The target, a DM13 domain-containing protein from Candidatus Peregrinibacteria: MKKSSLLLCCTALLLTACGTGMRKQATLEERMANPLFAERYAEEMVDRMVEYAIRKDPLLEDTKKAALIEDARKEWLEKARVARKEQNKGIHGLLISINEDVKGEILYVGNTLYTDTVFDTAPGPNLHFYVTTVPDPRDVEFPDETAVDIGKLDSAYGAQAYAVPTVDDALQYQTAVLWDNDIGRLYGFAQLTK

The starting binder, a nanobody: QVQLVESGGRLVQTGGSLRLSCAASGDTSNVRIYGWFRQAPGKEREFVAAIFWNNGRTYYADSVAGRFTISRDNAKNTVALQMNSLKPEDTAIYYCAALDVAAESLGYNYWGQGTQVTVSS

A model of the two together, with the target as the first chain:
């Protein structure tokens, strides 16, 4: 019984390889957990499979390969539909550049904030995502009283996911903000809706 | 259901230019490819050009490559065919077609009524 507790302490006994865990490149399966990434990837897969038929690609002369391509089209079409349904459970919006160049779509679903594959921001010394109830952070001294810091950017580019701390459900958290904590600069924000 | 309406077909002289337009309406959410086809009297309908809506990739029949350009206008949900250096052989009814990737069988699922292009010598 007590020695089972030491199995849970493998993280305490494991050194650099386990305890610090070099961040492994995310797999496709892990990336597909982001509904914005999943929809885009799945739609591109469908488009590529359809292209073979439209071009009458010589690959289609092989009936086994033709069947694989058709099966992939149907499978990935369903994956795109599922990703869209997942997005519909949340709120989303496009980033608006304010003092720096930013672009991309933000999805807030459950306890997670996602960026899409085309997310792009000018870098900053300490750039963070926030969520707030304030519709426009320019109308207040940001960070405002309701603003929740959800973390330093992992990257200025591409599809990402950020854990959002539990917030008061009675408050309407519908604004995602890019803010640099060190230079006190509003980069941009997204107003999120259904 | 998707509705396609072509416009712009008319009589032009050899060497002339003409722009066709196709307006798409209805539920186009799964339409990923728009195409232009043509049919001359006594001939089978033939492929002219296609465009992938999301990435803009284009394909052309060999007989029109370099002379015709397919393009899209996302805001107006329209597809255009710019036809330059027209030849009498280009005389045909031109059809807009749409491929719905969600359809049970793969192929162009929606067709317009066609617009006549006549190229005089």
């Amino acid at each position: 019984m007590k020695k089972s507790s030491l199995l849970l302490c493998c993280t305490a006994l494991l050194l650099t390889a386990c305890g610090t865990g070099m961040r492994k490149q995310a797999t496709l399966e892990e990336r597909m957990a982001n509904p914005l990434f999943a929809e885009r990837y799945a739609e591109e897969m469908v488009d590529r499979m359809v292209e073979y038929a439209i071009r009458k690609d010589p690959l289609l002369e092989d009936t086994k390969k033709a069947a694989l391509i058709e099966d992939a089209r149907k499978e990935w079409l369903e994956k795109a539909r599922v990703a869209r349904k997942e997005q519909n459970k949340g709120i989303h919006g496009l980033l608006i550049s304010i003092n720096e160049d930013v672009k991309g779509e933000i999805l807030y679903v459950g306890n997670t904030l996602y960026t899409d594959t085309v997310f792009d921001t000018a870098p900053g010394p300490n750039l963070h995502f926030y969520v707030t109830t304030v519709p426009d952070p320019r109308d207040v001294e940001f960070p405002d009283e309701t603003a929740v810091d959800i973390g330093k950017l992992d990257s200025a580019y591409g599809a990402q996911a950020y854990a959002v701390p539990t917030v008061d459900d009675a408050l309407q958290y519908q604004t995602a903000v890019l803010w640099d904590n060190d230079i006190g600069r509003l980069y941009g924000f997204a107003q999120l809706t259904k | 259901q998707v509705q396609l309406v072509e416009s712009g077909g008319r009589l032009v002289q050899t060497g002339g230019s003409l722009r066709l337009s196709c307006a798409a309406s209805g539920d186009t959410s799964n339409v990923r490819i728009y195409g232009w086809f043509r049919q001359a009297p006594g001939k089978e309908r033939e492929f002219v050009a296609a465009i992938f809506w999301n990435n803009g990739r284009t394909y052309y029949a060999d007989s029109v490559a370099g002379r015709f350009t397919i393009s899209r206008d996302n805001a107006k949900n329209t597809v255009a065919l710019q036809m330059n250096s027209l030849k009498p052989e280009d005389t045909a009814i031109y059809y807009c077609a749409a491929l719905d990737v969600a359809a049970e069988s793969l192929g162009y699922n929606y067709w317009g009524q066609g617009t006549q292009v006549t190229v005089s010598s």

The site is a helical surface. Target Val46, Val50, Ala53 and Ile54 form a hydrophobic patch, bordered by acidic Glu43, Glu44, Asp47 and Glu51 and by several arginines. The nanobody begins with Ile33 from CDR1 and several CDR3 residues on the patch, while its Arg32 and Arg57 face the acids. Numbering runs sequentially along each chain, without an antibody scheme.

Every structure and outcome here is computed rather than measured, and each effect comes from comparing predicted interfaces. Each step edits the running best, initially the starting binder.

Let's talk about L106P. It is predicted to hurt binding. The binder's Leu106, in CDR3, rests against target Val50 and Ala53, and with proline there the nanobody can no longer be placed reliably. Proline shortens the side chain and restricts the backbone, which may not suit this version of the loop.

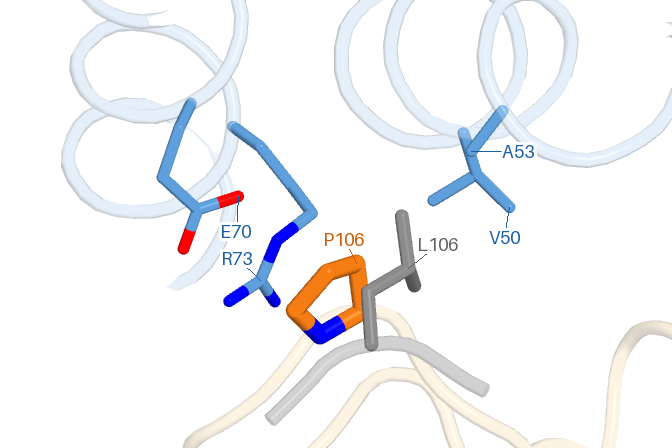
L106P near target Val50, Ala53, Glu70 and Arg73, with the old side chain in gray, the new one in orange and target residues in blue. These views use one predicted model apiece and draw its polar contacts as dashes; the description keeps to bonds found in a majority of the models.

Introducing R32E decreases predicted affinity. The binder's Arg32 forms salt bridges with target Glu43 and Asp47. Glutamate would set a negative charge against those acids, a likely reason that no dependable binding mode emerges.

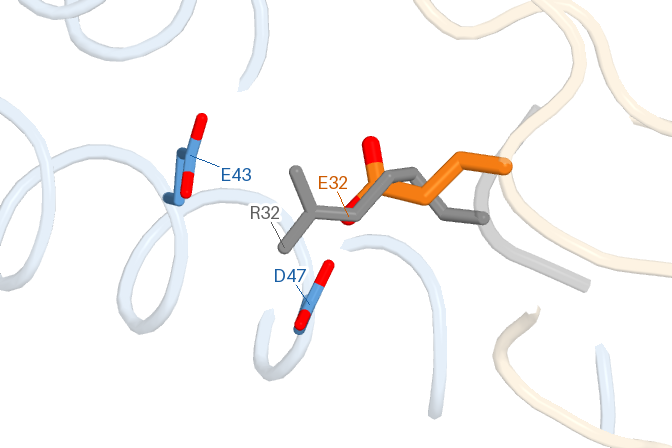
R32E beside target Glu43 and Asp47.

The I33T/L99Y variant is expected to bind less tightly than the running best. Binder Ile33 covers target Val50 and Ile54, and Leu99 in CDR3 also meets Val50. Threonine is more polar and tyrosine bulkier, so either could disturb the patch, but the variant's placement is too uncertain to tell.

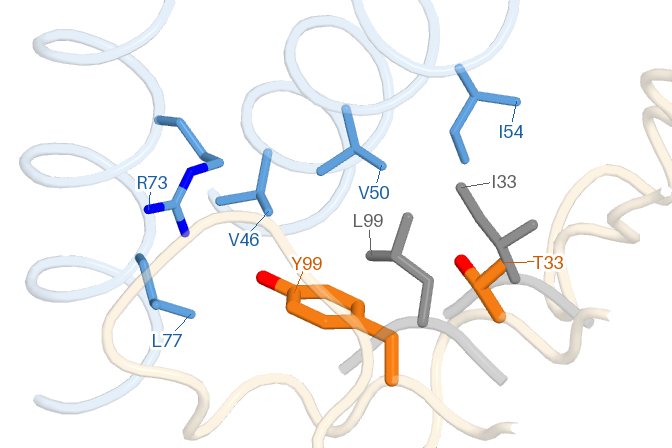
I33T/L99Y with target Val46, Val50, Ile54, Arg73 and Leu77.

Consider R57F/E104L. Relative to the running best, predicted affinity is lowered. In CDR2, Arg57 pairs with target Glu44 and Glu51, though it also lies near Arg48. In CDR3, Glu104 only grazes target Arg73. The variant has no trustworthy docked structure. Losing the salt bridges is a plausible cause, but the edits are not tested separately.

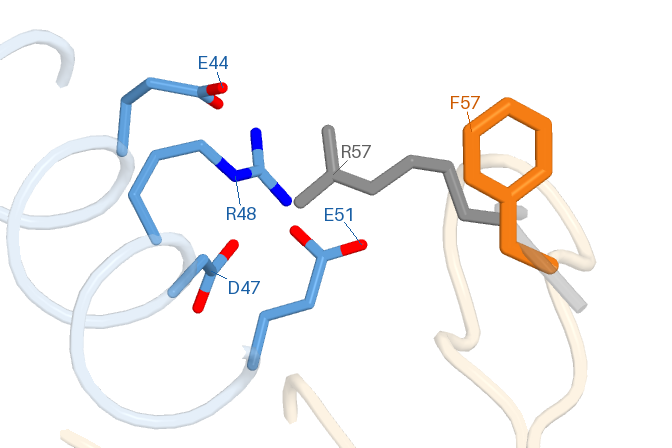
R57F among target Glu44, Asp47, Arg48 and Glu51.

The predicted outcome of L99P is a large improvement. The binder gives up Leu99's contact with target Val50, and Pro99 only brushes Ile54. The gains lie elsewhere: binder Val101 reaches target Leu77, Ala103's backbone hydrogen-bonds to Arg73, and Asn30 hydrogen-bonds to Arg81, although Arg57 lets go of Glu44. Proline may hold CDR3 in a shape that fits the surface better. L99P joins the running best.

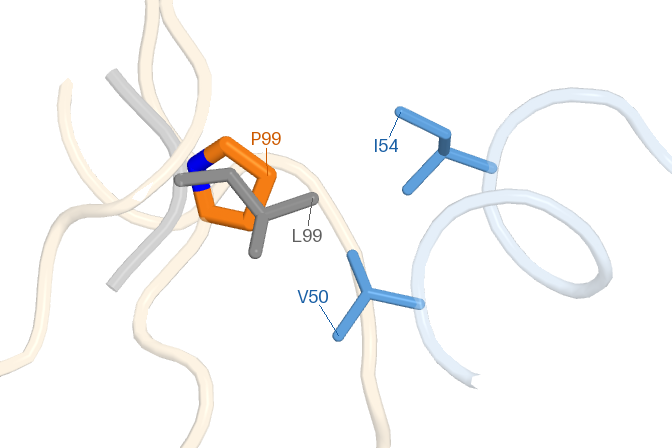
L99P next to target Val50 and Ile54.

With F52Y in place, the binder roughly matches the running best in predicted affinity. Its Phe52, in CDR2, lies against target Asp47 and Glu51. Tyrosine keeps that packing and adds a hydrogen bond to Glu51, while binder Asn30 loses its bond to Arg81. The extra hydroxyl seems to bring no net benefit, and phenylalanine stays.

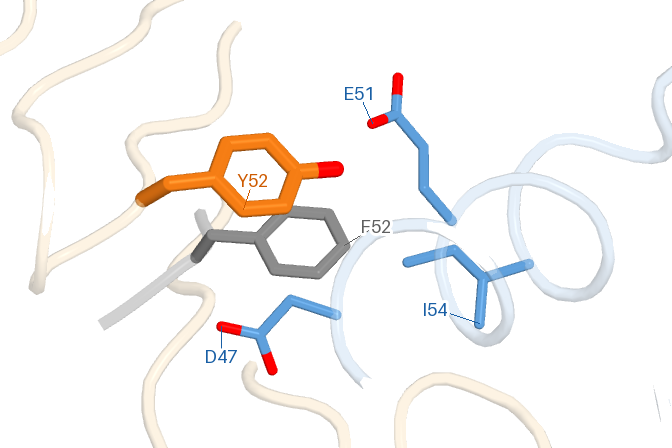
F52Y with target Asp47, Glu51 and Ile54.

Let's look at N109F. It weakens predicted binding. Asn109, in CDR3, has no lasting contact with the target, whereas phenylalanine reaches Ala53 and Ile54. Binder framework residues Phe37 and Phe47 also make contact, but Arg57 loses its salt bridge to target Glu51. The added hydrophobic contact may come at the expense of a more useful charge pair.

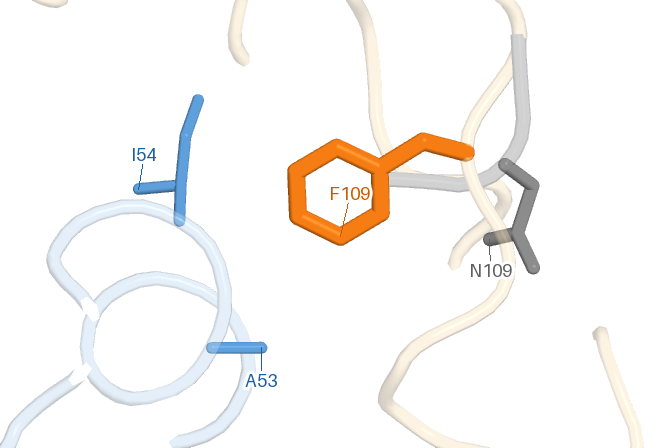
N109F near target Ala53 and Ile54, with the old binder laid onto the new pose.

Introducing R57L/A102I sharply decreases predicted affinity and leaves the binding mode unresolved. Leucine cannot replace Arg57's salt bridge to target Glu51. Binder Ala102, in CDR3, sits at the edge of contact with target Arg73, Leu77 and Arg81, where isoleucine may be too bulky. Either edit could be responsible.

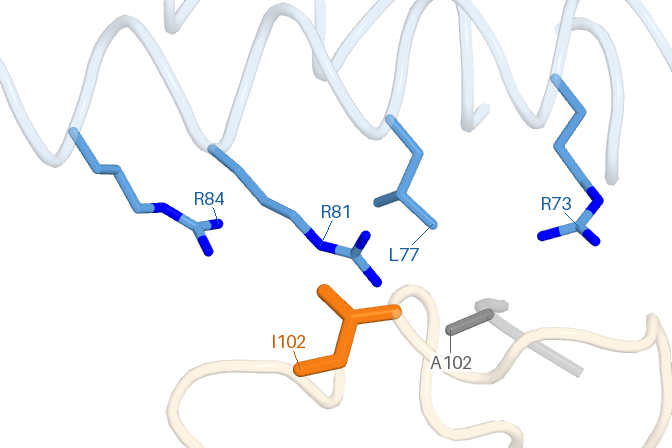
A102I with target Arg73, Leu77, Arg81 and Arg84.

The R32P complex is modelled as less tight than the running best. Proline finds target Val50, but the binder forfeits Arg32's packing and salt bridges with Glu43 and Asp47. Together with R32E, this suggests that avoiding repulsion is not enough, and that the position benefits from a long, positive side chain.

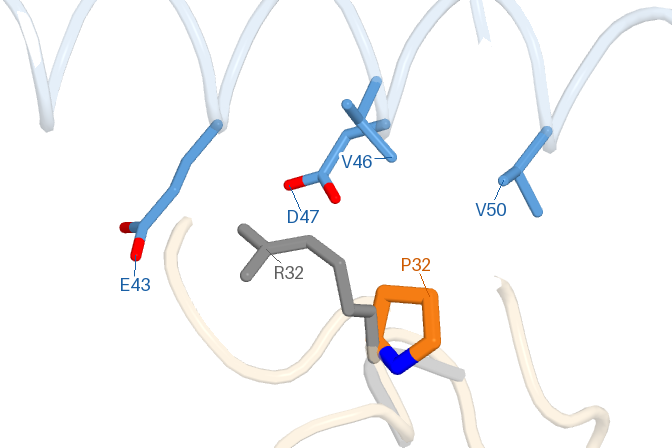
R32P with target Glu43, Val46, Asp47 and Val50.

Consider V101R/A103S. Predicted affinity is about unchanged. Binder Val101 touches target Val46, Val50 and Leu77. Arginine retains only Val46 of these, but forms salt bridges with Glu43 and Asp47 and comes close to the like charge of Arg84. Both edited positions keep their backbone hydrogen bonds to target Arg73. The gains and losses appear to cancel, and neither edit is kept.

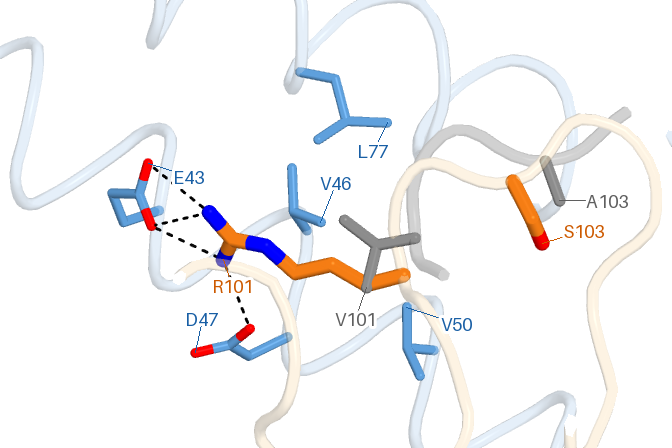
V101R/A103S with target Glu43, Val46, Asp47, Val50 and Leu77.

For F52P, the predicted outcome is a large loss. Proline still touches target Glu51 but not Asp47, and the nanobody shifts, breaking binder Arg57's salt bridge with Glu51. Since tyrosine is tolerated here, a broad aromatic ring may help seat CDR2, though proline's backbone constraint could also matter.

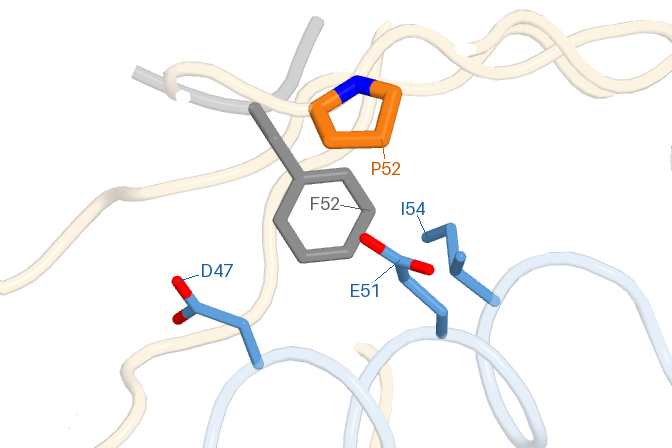
F52P with target Asp47, Glu51 and Ile54.

With N55S/L106P in place, the binder is predicted to outperform the running best. In CDR2, Ser55 skims target Glu44 just as asparagine does. Pro106 exchanges leucine's contacts with target Val50 and Ile54 for Ala53 and keeps Arg73, while binder Ala102 settles against Leu77 and Ile33 against Asp47.

L106P is unfavorable in the starting binder, so context evidently matters. Pro99 may have prepared the loop for another proline, or Ser55 may supply the benefit, and this step cannot distinguish the two. Both edits are carried forward.

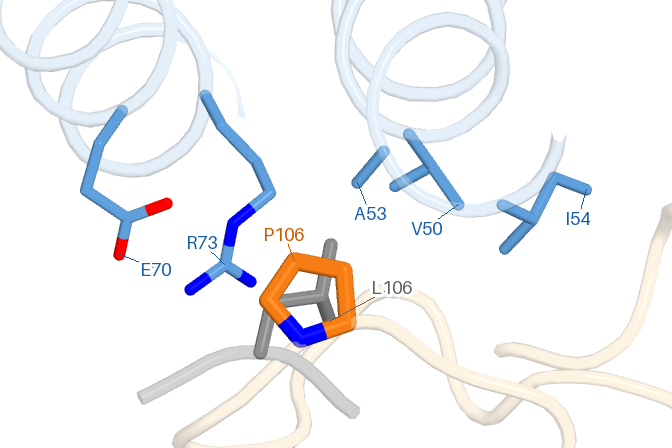
L106P with target Val50, Ala53, Ile54, Glu70 and Arg73.

Let's turn to R32G/F52I. It badly hurts predicted binding, and no convincing complex forms. Glycine removes binder Arg32's salt bridges to target Glu43 and Asp47, while isoleucine replaces the ring lying against Glu51. The result agrees with earlier losses at both positions, without showing which matters more.

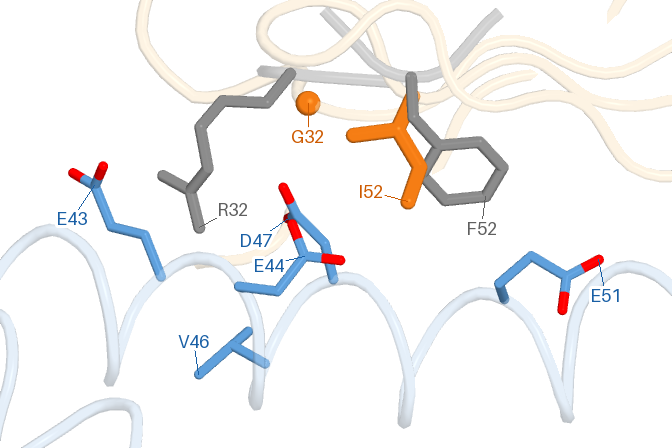
R32G/F52I with target Glu43, Glu44, Val46, Asp47 and Glu51.

Introducing S55P/E104Q reduces predicted affinity. Pro55 drops serine's slight contact with target Glu44. Binder Glu104 has a backbone hydrogen bond to target Arg73 in the running best, but Gln104 only grazes Arg73 and Glu70. Neighboring binder Asn54 also loses its hydrogen bond to Glu43, and Ile33 leaves Ile54. Small changes in either loop's shape could account for this.

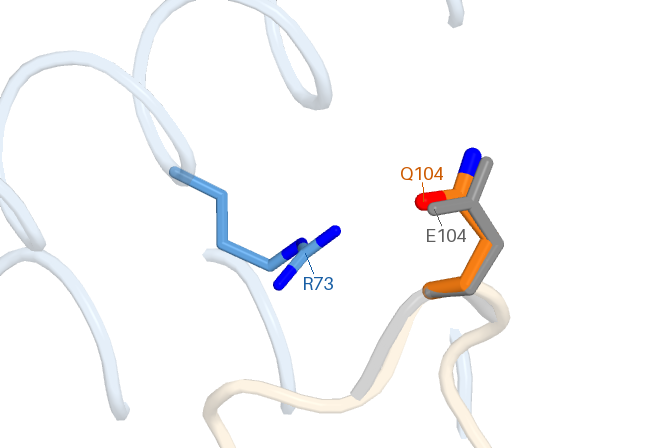
E104Q beside target Arg73.

The N54R/Y108H variant is expected to bind far less tightly than the running best. Binder Asn54, in CDR2, hydrogen-bonds to target Glu43. Arginine makes that a salt bridge, but also presses against the positive Arg40. In CDR3, the smaller, more polar histidine loses Tyr108's contact with target Ile54, and the Arg57 salt bridge to Glu51 disappears too. Repulsion and lost packing may both contribute.

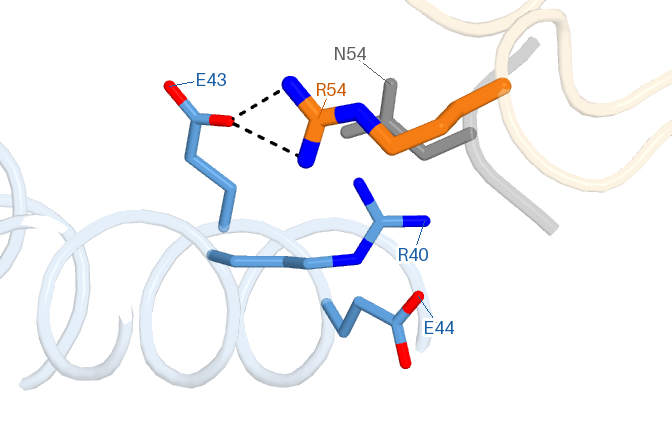
N54R with target Arg40, Glu43 and Glu44.

Consider S55D/A102V. Predicted affinity is lowered steeply, and the binder's position becomes uncertain. Aspartate would bring a negative charge near target Glu44, while valine adds bulk where Ala102 already meets target Leu77. Both are plausible problems, and neither is isolated.

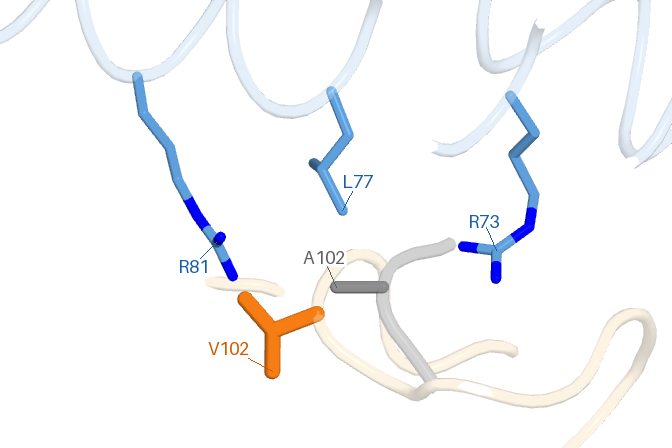
A102V with target Arg73, Leu77 and Arg81.

The predicted outcome of S29V is an improvement. Ser29, in CDR1, hardly reaches target Arg84, whereas valine rests against it. An arginine has a hydrocarbon stretch below its charged tip, which probably suits this small hydrophobic partner. The gain comes despite binder Tyr59, in CDR2, losing its hydrogen bond and packing with target Glu51. S29V joins the running best.

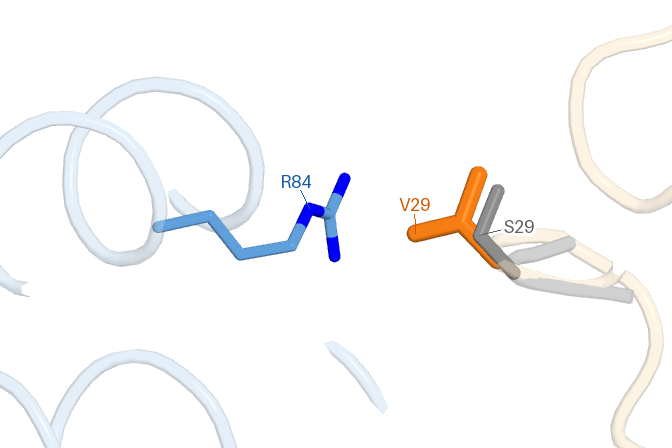
S29V beside target Arg84.

With A102D in place, the binder falls far below the running best in predicted affinity. Aspartate still touches target Leu77 but forms no salt bridge with the nearby arginines. Binder Val29 loses target Arg84, Pro99 loses Ile54 and Val101 loses Val46. A charge against leucine is probably costly, and the earlier variants containing isoleucine or valine here also fit a preference for a small side chain.

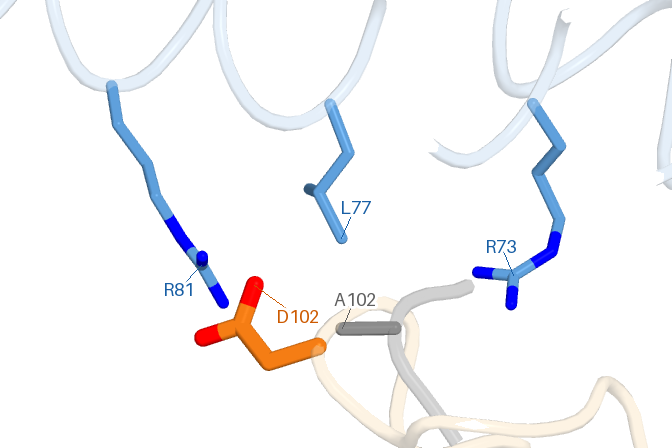
A102D with target Arg73, Leu77 and Arg81.

The best design overall carries S29V/N55S/L99P/L106P. It has a confidently modelled interface and is predicted to bind far better than the starting nanobody.

Its sequence: QVQLVESGGRLVQTGGSLRLSCAASGDTVNVRIYGWFRQAPGKEREFVAAIFWNSGRTYYADSVAGRFTISRDNAKNTVALQMNSLKPEDTAIYYCAAPDVAAESPGYNYWGQGTQVTVSS

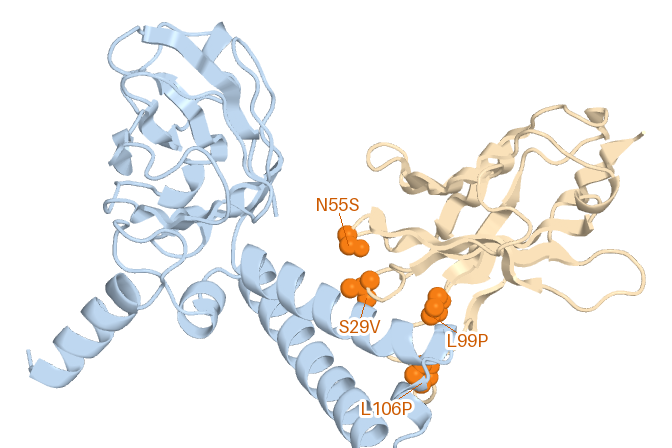
The final complex, with the target in pale blue, the binder in pale orange and the side chains that differ from the start as orange spheres.

So what does this target want? The predictions favor positive side chains facing its acids, with binder Arg32 at Glu43 and Asp47 and, on less direct evidence, Arg57 at Glu51. They favor an aromatic ring at binder position 52, against Asp47 and Glu51, and a small hydrophobic residue such as valine at 29, against Arg84. Binder Ile33, Val101, Pro106 and Tyr108 cover the hydrophobic patch, although arginine at 101 is tolerated alongside A103S.

In CDR3, the predictions favor proline at 99, apparently for loop shape, and alanine at 102 beside target Leu77, with the backbone at 101 and 103 hydrogen-bonding to Arg73. Proline at 106 succeeds only in the design that also has Pro99 and Ser55.

The predictions argue against a negative charge at binder position 32 or 102, proline at 32 or 52, and phenylalanine at 109. Paired edits cast more tentative doubt on extra bulk at 102, aspartate or proline at 55, and arginine at 54. Above all, they favor judging a new contact by what it displaces across the rest of the interface.